# Shaping a nanobody to an Angiostrongylus SCP domain

A protein surface that mixes aromatic rings, small alanines and charged groups poses a chemical problem: a binder must cover the nonpolar parts closely without stranding polar atoms away from water. The site considered here, formed mostly by helices and loops of an SCP domain-containing protein from Angiostrongylus, is such a surface.

Target sequence: MFRIAMTVFCCALLQSSECNGGFKKPFGCQGSAISDQTRDDVLSFFNFIRARVALGQYREFGLSSASDMNKLRWDCDLEAVAKGSVLDCPERASFSASTNAVNFNYYGPYMAEEVLRSPITASMWKWIGIANAGWPADNVFNGNEALRSFANMISANATAAGCYSATCKDRASSACFFSQPEVQVGTLVYSSGNPCGNAGQCTSPKSGLCENGLCVIAV

Starting nanobody (VHH): EVQLVESGGGLVQPGGSLRLSCAASGVTSSFYTMGWFRQAPGKGREFVATHTNDGGIYRTNYADSVKGRFTISRDNAGNSVYLQMNSLRAEDTAVYYCLFEYFDFSNRFTIYTYWGQGTQVTVSS

A model of the two together, with the target as the first chain:
């Protein structure tokens, strides 16, 4: 029996591409009600999950380590799309204008207290739902809808995400849009192999920097 | 500290039934999954069934290979999960592992994952 517990580090002794002299630099998103703390929490969680996959820390769920996993950046344009998709707290997503991968969640009515405090955070739990279904051993998406949100989160093609959550009295809708297209049945989600670090290398982009098994993308 | 206690494996003839149990203690959370994975010799670990609490909304999920034959349930206190396995087949032979996973909002999105030691299920004539 073992447990895995990780905390998010920023601006400590570890090198981080998002720190500036020990302080977090602003995300610079305009016209949005979500805070930079919320953006950091969400982004850090995505990168936490991606790092766990890359470093082989999900092997008991059938996931191999990854050789091509990138560290996500926040994208304010993706956040704006997410904001549009959750206005008025719809029960179902509408993505008619976007081909980007999206994770969507709705709570209501009569949300638990934890959900009321942060619907987007509660939605992260739902989207990591690997425990709800088994992962295909070849990392090829098999069309199991219980795995779609997780597959979108850990897609090797992903380089950025943006999220928004709206709360409407006793309801909440949350969405995260990713830079890559929706995962398709029969396509590889990520490549098995050694993560970056002393033993691995980032193949694209050619930044040379590695953080927790993730390739850092120059911006 | 979380403790998992599992039981109920054994030898049974094809078409027979078994009931697996798994009890968890030491955790209160509105965000957890309990369930079962299995591993046959020479194969990877395979999803069987889960019972998930998503902020007060309960969901079950089953692998296609067991739908209609297996039923996951929990007791009213929510600390135990059961897998009723009916119409057992030779291909159900495996070590069955209890899973308990929960999300701790108070500890910066920490995910705690626990696996049982496994219980052998053998379907053989």

Numbering runs sequentially along each chain and follows no antibody convention. All structures and outcomes here are computed predictions, with no binding measurements behind them. Each variant carries substitutions in the binder and is compared with the template, the best design so far.

## Variant 1: T33D+I111W

Problem: What happens when Thr33 in CDR1 becomes aspartate and Ile111 in CDR3 becomes tryptophan?

Solution: The pair is predicted to impair binding and is dropped. Residue 33 shifts from the target's Ala131 to its Trp125, while Trp111 keeps target Phe45 but trades Ile128 for Phe48 and Ile49. Binder Asp54 gains a salt bridge to target Lys126, yet binder Thr52 loses its hydrogen bond to target Asn132, and binder Thr113 leaves target Phe61. Either the new charge or the added bulk could be responsible.

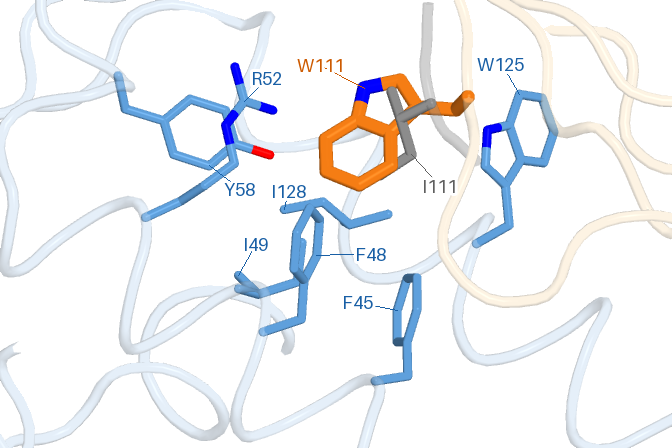
I111W beside target Phe45, Phe48, Ile49 and Ile128, with the old side chain gray, the new one orange and target residues blue. Only one of the repeated predictions is pictured each time, with dashes for its possible hydrogen bonds; only those that persist from model to model count as bonds in the text.

## Variant 2: L99Q

Problem: How does polar glutamine compare with Leu99 in CDR3?

Solution: This variant is expected to be a much weaker binder, so leucine stays. Leu99 rests against target Phe61 and Ala131, whereas the variant cannot be placed reliably. An amide probably suits these nonpolar neighbors poorly, since it sheds water without finding good hydrogen-bond partners.

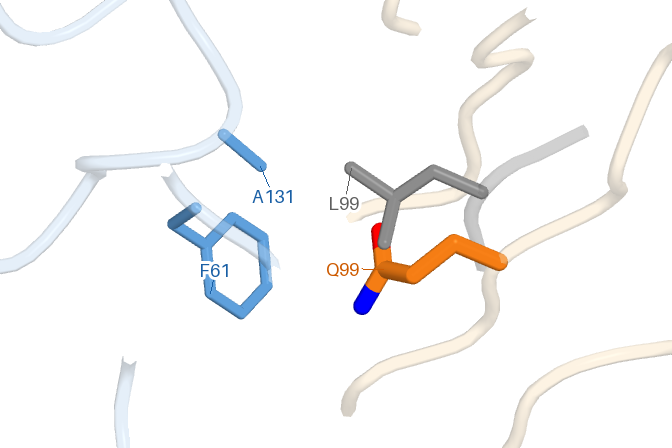
L99Q with target Phe61 and Ala131.

## Variant 3: G55D

Problem: What follows from giving Gly55 in CDR2 an acidic side chain?

Solution: Predicted binding is about the same, and the template stands. Glycine only grazes target Ala112 and Val115, while aspartate hydrogen-bonds to the Ala112 backbone. Binder Asp54 also gains a salt bridge to target Lys126, but binder Glu101 comes away from target Trp125. The gains and losses may cancel.

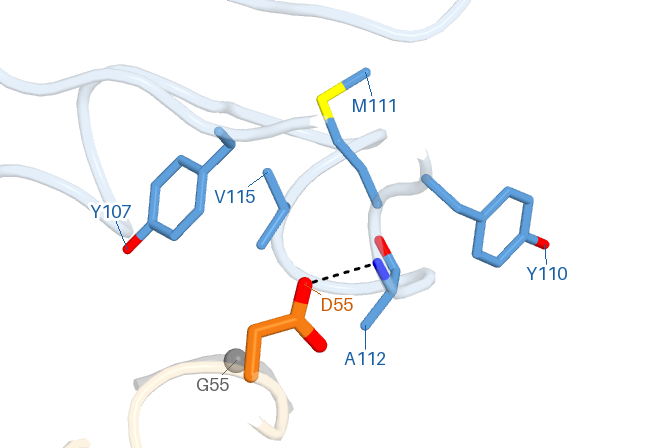
G55D near target Tyr107, Ala112 and Val115.

## Variant 4: Y32F

Problem: Tyr32 in CDR1 loses its hydroxyl to become phenylalanine. What is the effect?

Solution: Binding is predicted to be essentially unchanged, and tyrosine is retained. Either ring merely brushes target Trp125, which suggests that the hydroxyl contributes little. Binder Tyr112 loses contact with target Ala5 at no evident cost.

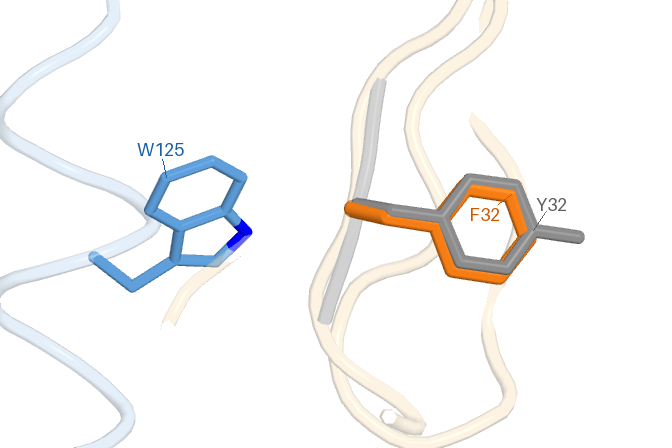
Y32F next to target Trp125.

## Variant 5: E101T+D104S

Problem: What results when two CDR3 acids, Glu101 and Asp104, become threonine and serine?

Solution: The variant is expected to be a stronger binder and becomes the template. Glu101 lies against target Trp125, while the shorter Thr101 only skims it and Ala131. Residue 104 has no lasting target contact in either form. Binder Thr33 and Asp54 now reach target Trp125, and the backbone of binder Asn53 hydrogen-bonds to it, although binder Tyr112 leaves target Ala5. Removing charge and bulk may let CDR1 and CDR2 close around the indole, but neither substitution can be credited alone.

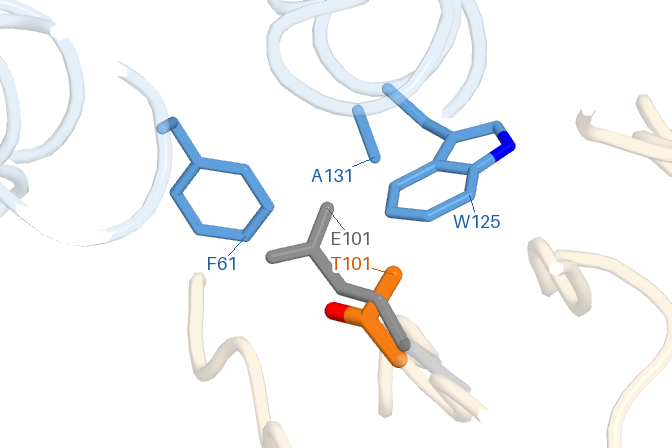
E101T with target Phe61, Trp125 and Ala131.

## Variant 6: T50V

Problem: Valine has threonine's shape but no hydroxyl. How does it fare in place of Thr50 in CDR2?

Solution: No appreciable change in binding is predicted, so Thr50 remains. Threonine lightly touches target Ala131 and Asn132. Valine sits more firmly against Asn132, perhaps offsetting the lost contact between binder Asp54 and target Trp125.

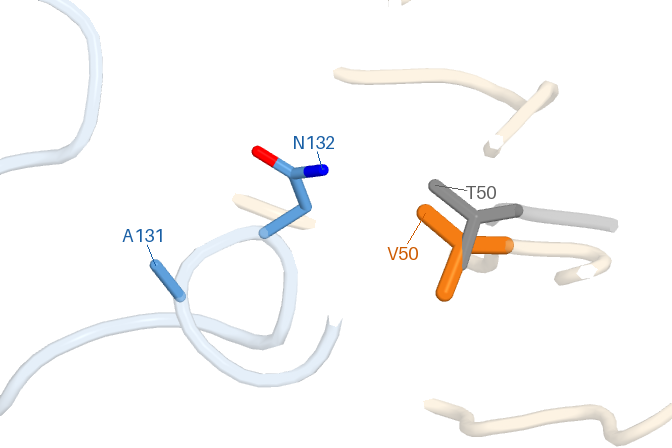
T50V beside target Ala131 and Asn132.

## Variant 7: T33W

Problem: What does a large indole do in place of Thr33 in CDR1?

Solution: It is predicted to impair binding severely and is not kept. Thr33 contacts target Trp125 and Ala131 and hydrogen-bonds to Asn132. Tryptophan gives up that bond while reaching target Ile128 and Ile130. Binder Thr50 gains a hydrogen bond to the target's Ala131 backbone, but binder Asn53 and Asp54 release target Trp125, and binder Ile111 loses target Ile128. The ring seems to win its contacts by displacing its neighbors.

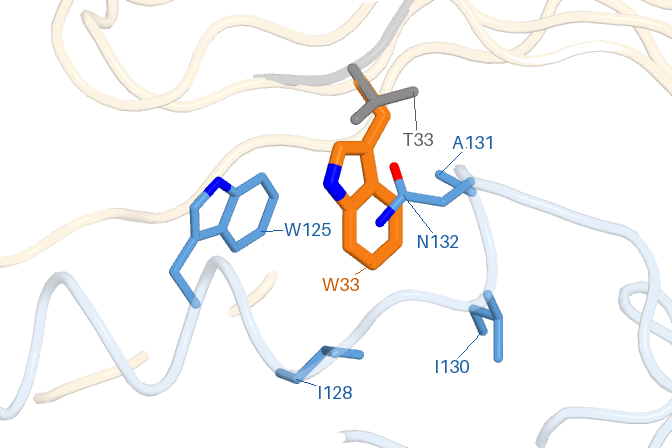
T33W among target Trp125, Ile128, Ile130, Ala131 and Asn132.

## Variant 8: F31R+F109V

Problem: Phe31 in CDR1 becomes arginine, and Phe109 in CDR3 becomes valine. How does binding respond?

Solution: A far weaker binder is expected, and the template is unchanged. Phe31 covers target Glu114, Val115, Ala122 and Trp125, and Phe109 meets target Phe45. The variant yields no dependable complex. Arginine might pair with the glutamate, but its charge probably clashes with the otherwise nonpolar patch. Valine's share of the effect is unknown.

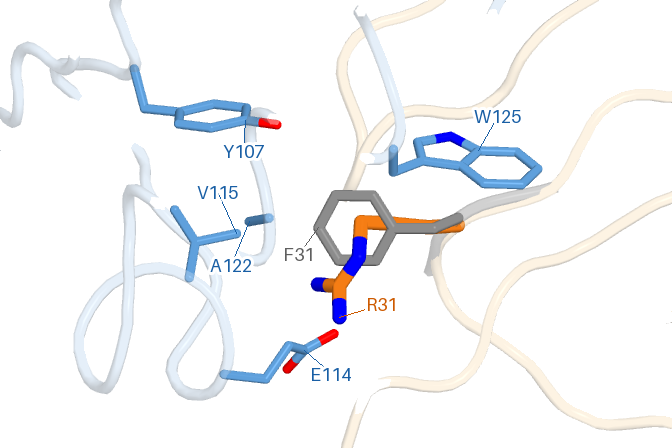
F31R with target Glu114, Val115, Ala122 and Trp125.

## Variant 9: T101P+R108F

Problem: What comes of replacing Thr101 with proline and Arg108 with phenylalanine, both in CDR3?

Solution: Together they are predicted to impair binding greatly, so both are discarded. In the template, Thr101 only skims target Trp125 and Ala131, and Arg108 grazes target Asp41. Such light contacts do not explain the result, and the variant's placement is uncertain. Proline may distort the loop by restricting its backbone.

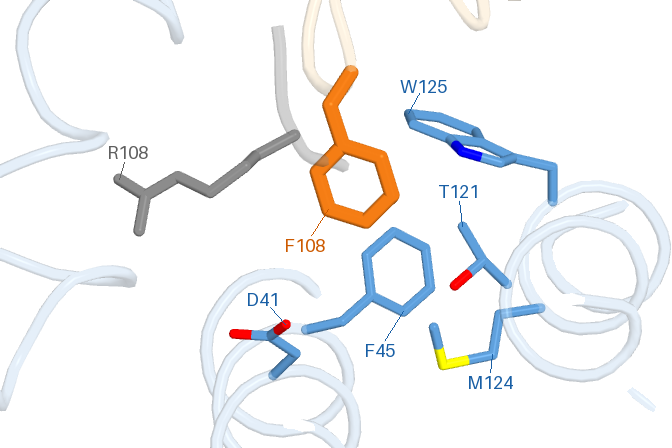
R108F near target Asp41, Phe45 and Thr121.

## Variant 10: T50I

Problem: How does isoleucine perform in place of Thr50 in CDR2?

Solution: This variant is expected to be a weaker binder and is set aside. Threonine's light touch on target Ala131 and Asn132 gives way to no persistent contact, and binder Thr33 and Asp54 both lose target Trp125. Since valine is tolerated here, extra size is a likelier cause than the missing hydroxyl.

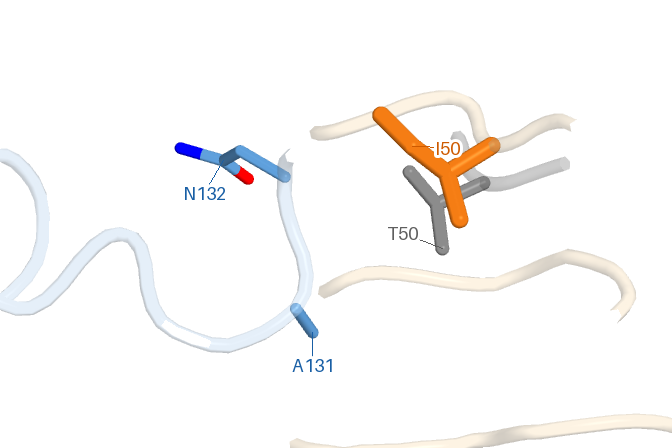
T50I beside target Ala131 and Asn132.

## Variant 11: F109L

Problem: What is the effect of exchanging aromatic Phe109 in CDR3 for leucine?

Solution: The substitution is predicted to improve binding and joins the template. Phenylalanine contacts target Phe45, while leucine engages both Phe45 and Thr121. Binder Ile111 gains target Trp125, and binder Thr50 hydrogen-bonds to the backbone of target Ala131. A smaller side chain that is still hydrophobic may let the surfaces settle closer together.

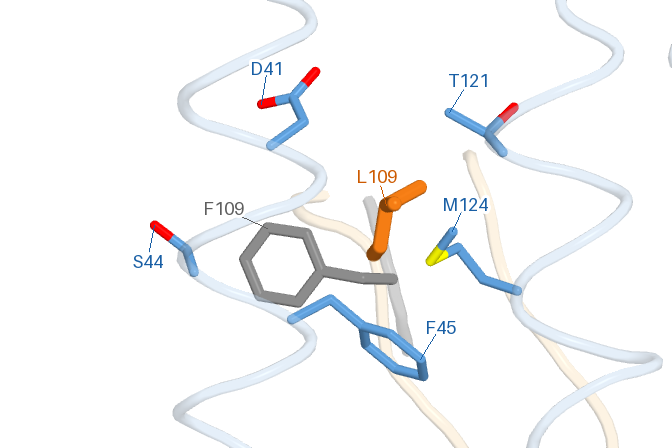
F109L with target Phe45, Thr121 and Met124.

## Variant 12: F103G

Problem: What happens when Phe103 in CDR3 becomes glycine?

Solution: The result is expected to be a much weaker binder, so Phe103 stays. Its ring spans target Phe45, Thr121 and Trp125, and without it no trustworthy binding arrangement emerges. Glycine probably leaves a hydrophobic cavity and loosens the loop.

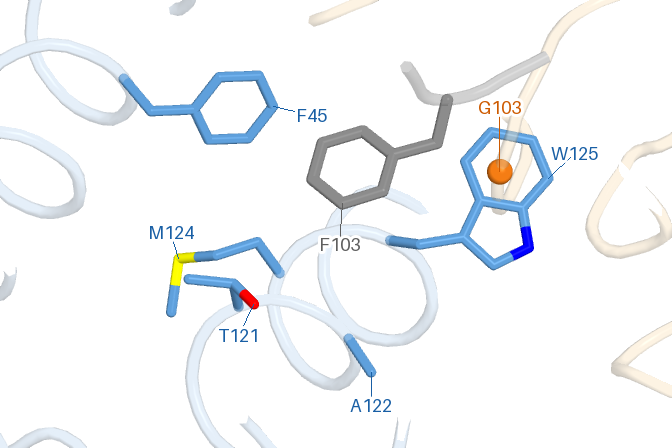
F103G, overlaid on the template's pose, with target Phe45, Thr121 and Trp125.

## Variant 13: D54P+L99I

Problem: Asp54 in CDR2 becomes proline, and Leu99 in CDR3 becomes its isomer, isoleucine. What follows?

Solution: Binding is predicted to be sharply impaired, and neither substitution is carried forward. Asp54 hydrogen-bonds to target Tyr107 and also lies against Trp125 and Lys126, while Leu99 meets target Phe61. The variant's contacts cannot be assigned with confidence. Proline lacks the carboxylate, and isoleucine branches closer to the backbone, so either could spoil the fit.

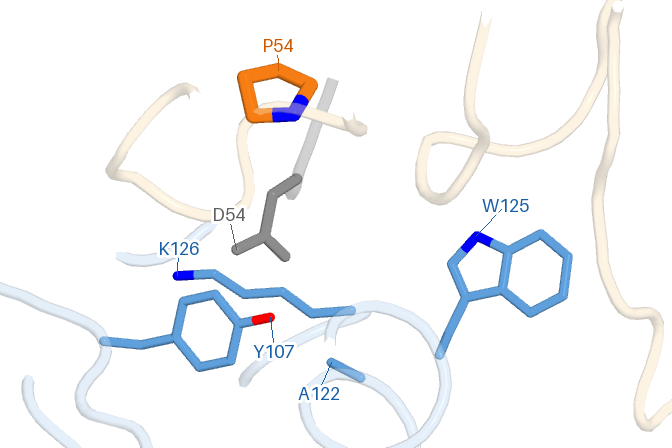
D54P near target Tyr107, Trp125 and Lys126.

## Variant 14: N53S+G55L

Problem: How does the design fare with serine for Asn53 and leucine for Gly55, both in CDR2?

Solution: It is expected to be a far weaker binder, and the template holds. Residue 53 keeps its backbone hydrogen bond to target Trp125. Leu55 presses on target Tyr107 and Val115, where glycine only grazes Ala112 and Val115. However, binder Phe31, Asp54 and Ile111 lose target Val115, Lys126 and Trp125, respectively. Aspartate is tolerated at position 55, so glycine itself seems dispensable. Leucine may crowd binder Phe31, though serine could also contribute.

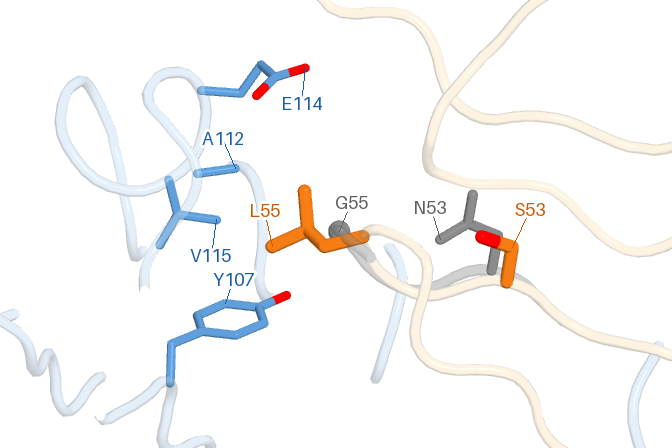
N53S+G55L with target Tyr107, Ala112, Glu114 and Val115.

## Variant 15: L99V+I111Y

Problem: Within CDR3, Leu99 shrinks to valine while Ile111 grows to tyrosine. What is the net effect?

Solution: The combination is predicted to impair binding heavily and is not adopted. Leu99 contacts target Phe61, and Ile111 nestles among target Phe45, Trp125 and Ile128. The variant has no well-defined position on the target. Valine may fall short of its partner and tyrosine may overfill its space, but the effects cannot be separated.

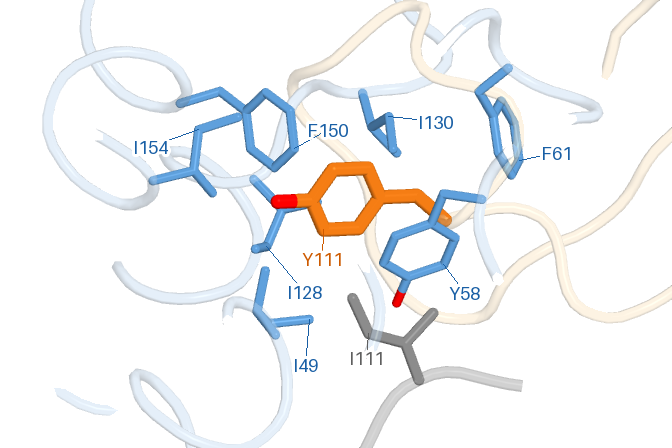
I111Y, overlaid on the template's pose, with target Ile49, Tyr58, Phe61 and Ile128.

## The resulting design

The best design is variant 11, which carries E101T+D104S+F109L. It is expected to be a much stronger binder than the starting nanobody, and its interface is modelled with confidence.

Final sequence: EVQLVESGGGLVQPGGSLRLSCAASGVTSSFYTMGWFRQAPGKGREFVATHTNDGGIYRTNYADSVKGRFTISRDNAGNSVYLQMNSLRAEDTAVYYCLFTYFSFSNRLTIYTYWGQGTQVTVSS

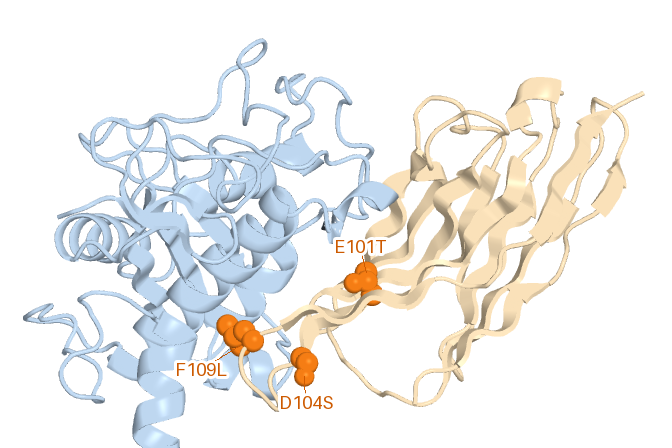
The whole final complex, with the target pale blue, the binder pale orange and the side chains that differ from the start as orange spheres.

## What this target wants from a binder

The predictions favor closely fitted hydrophobic side chains around the target's Trp125, Phe45 and Phe61. On the binder, that means aromatic rings at Phe31 and Phe103 and medium aliphatic groups at Leu99, Leu109 and Ile111. Single substitutions support these preferences at positions 99, 103 and 109, while the evidence for 31 and 111 comes from pairs.

Around this core, the models favor compact polar residues. Binder Thr50, Thr52 and Asp54 hydrogen-bond to the target's Ala131 backbone, Asn132 and Tyr107, respectively, and the backbone of binder Asn53 bonds to target Trp125. Binder Arg108 adds a salt bridge to target Asp40. Small neutral residues at binder positions 101 and 104, taken together, are preferred to acids.

The predictions argue against extra bulk at binder positions 33 and 50, a polar amide at 99 and glycine at 103. Less certainly, they disfavor arginine at 31, leucine at 55, large rings at 111 and proline at 54 or 101. A new contact is not expected to help when it costs neighboring residues their hold on the target, particularly around its Trp125.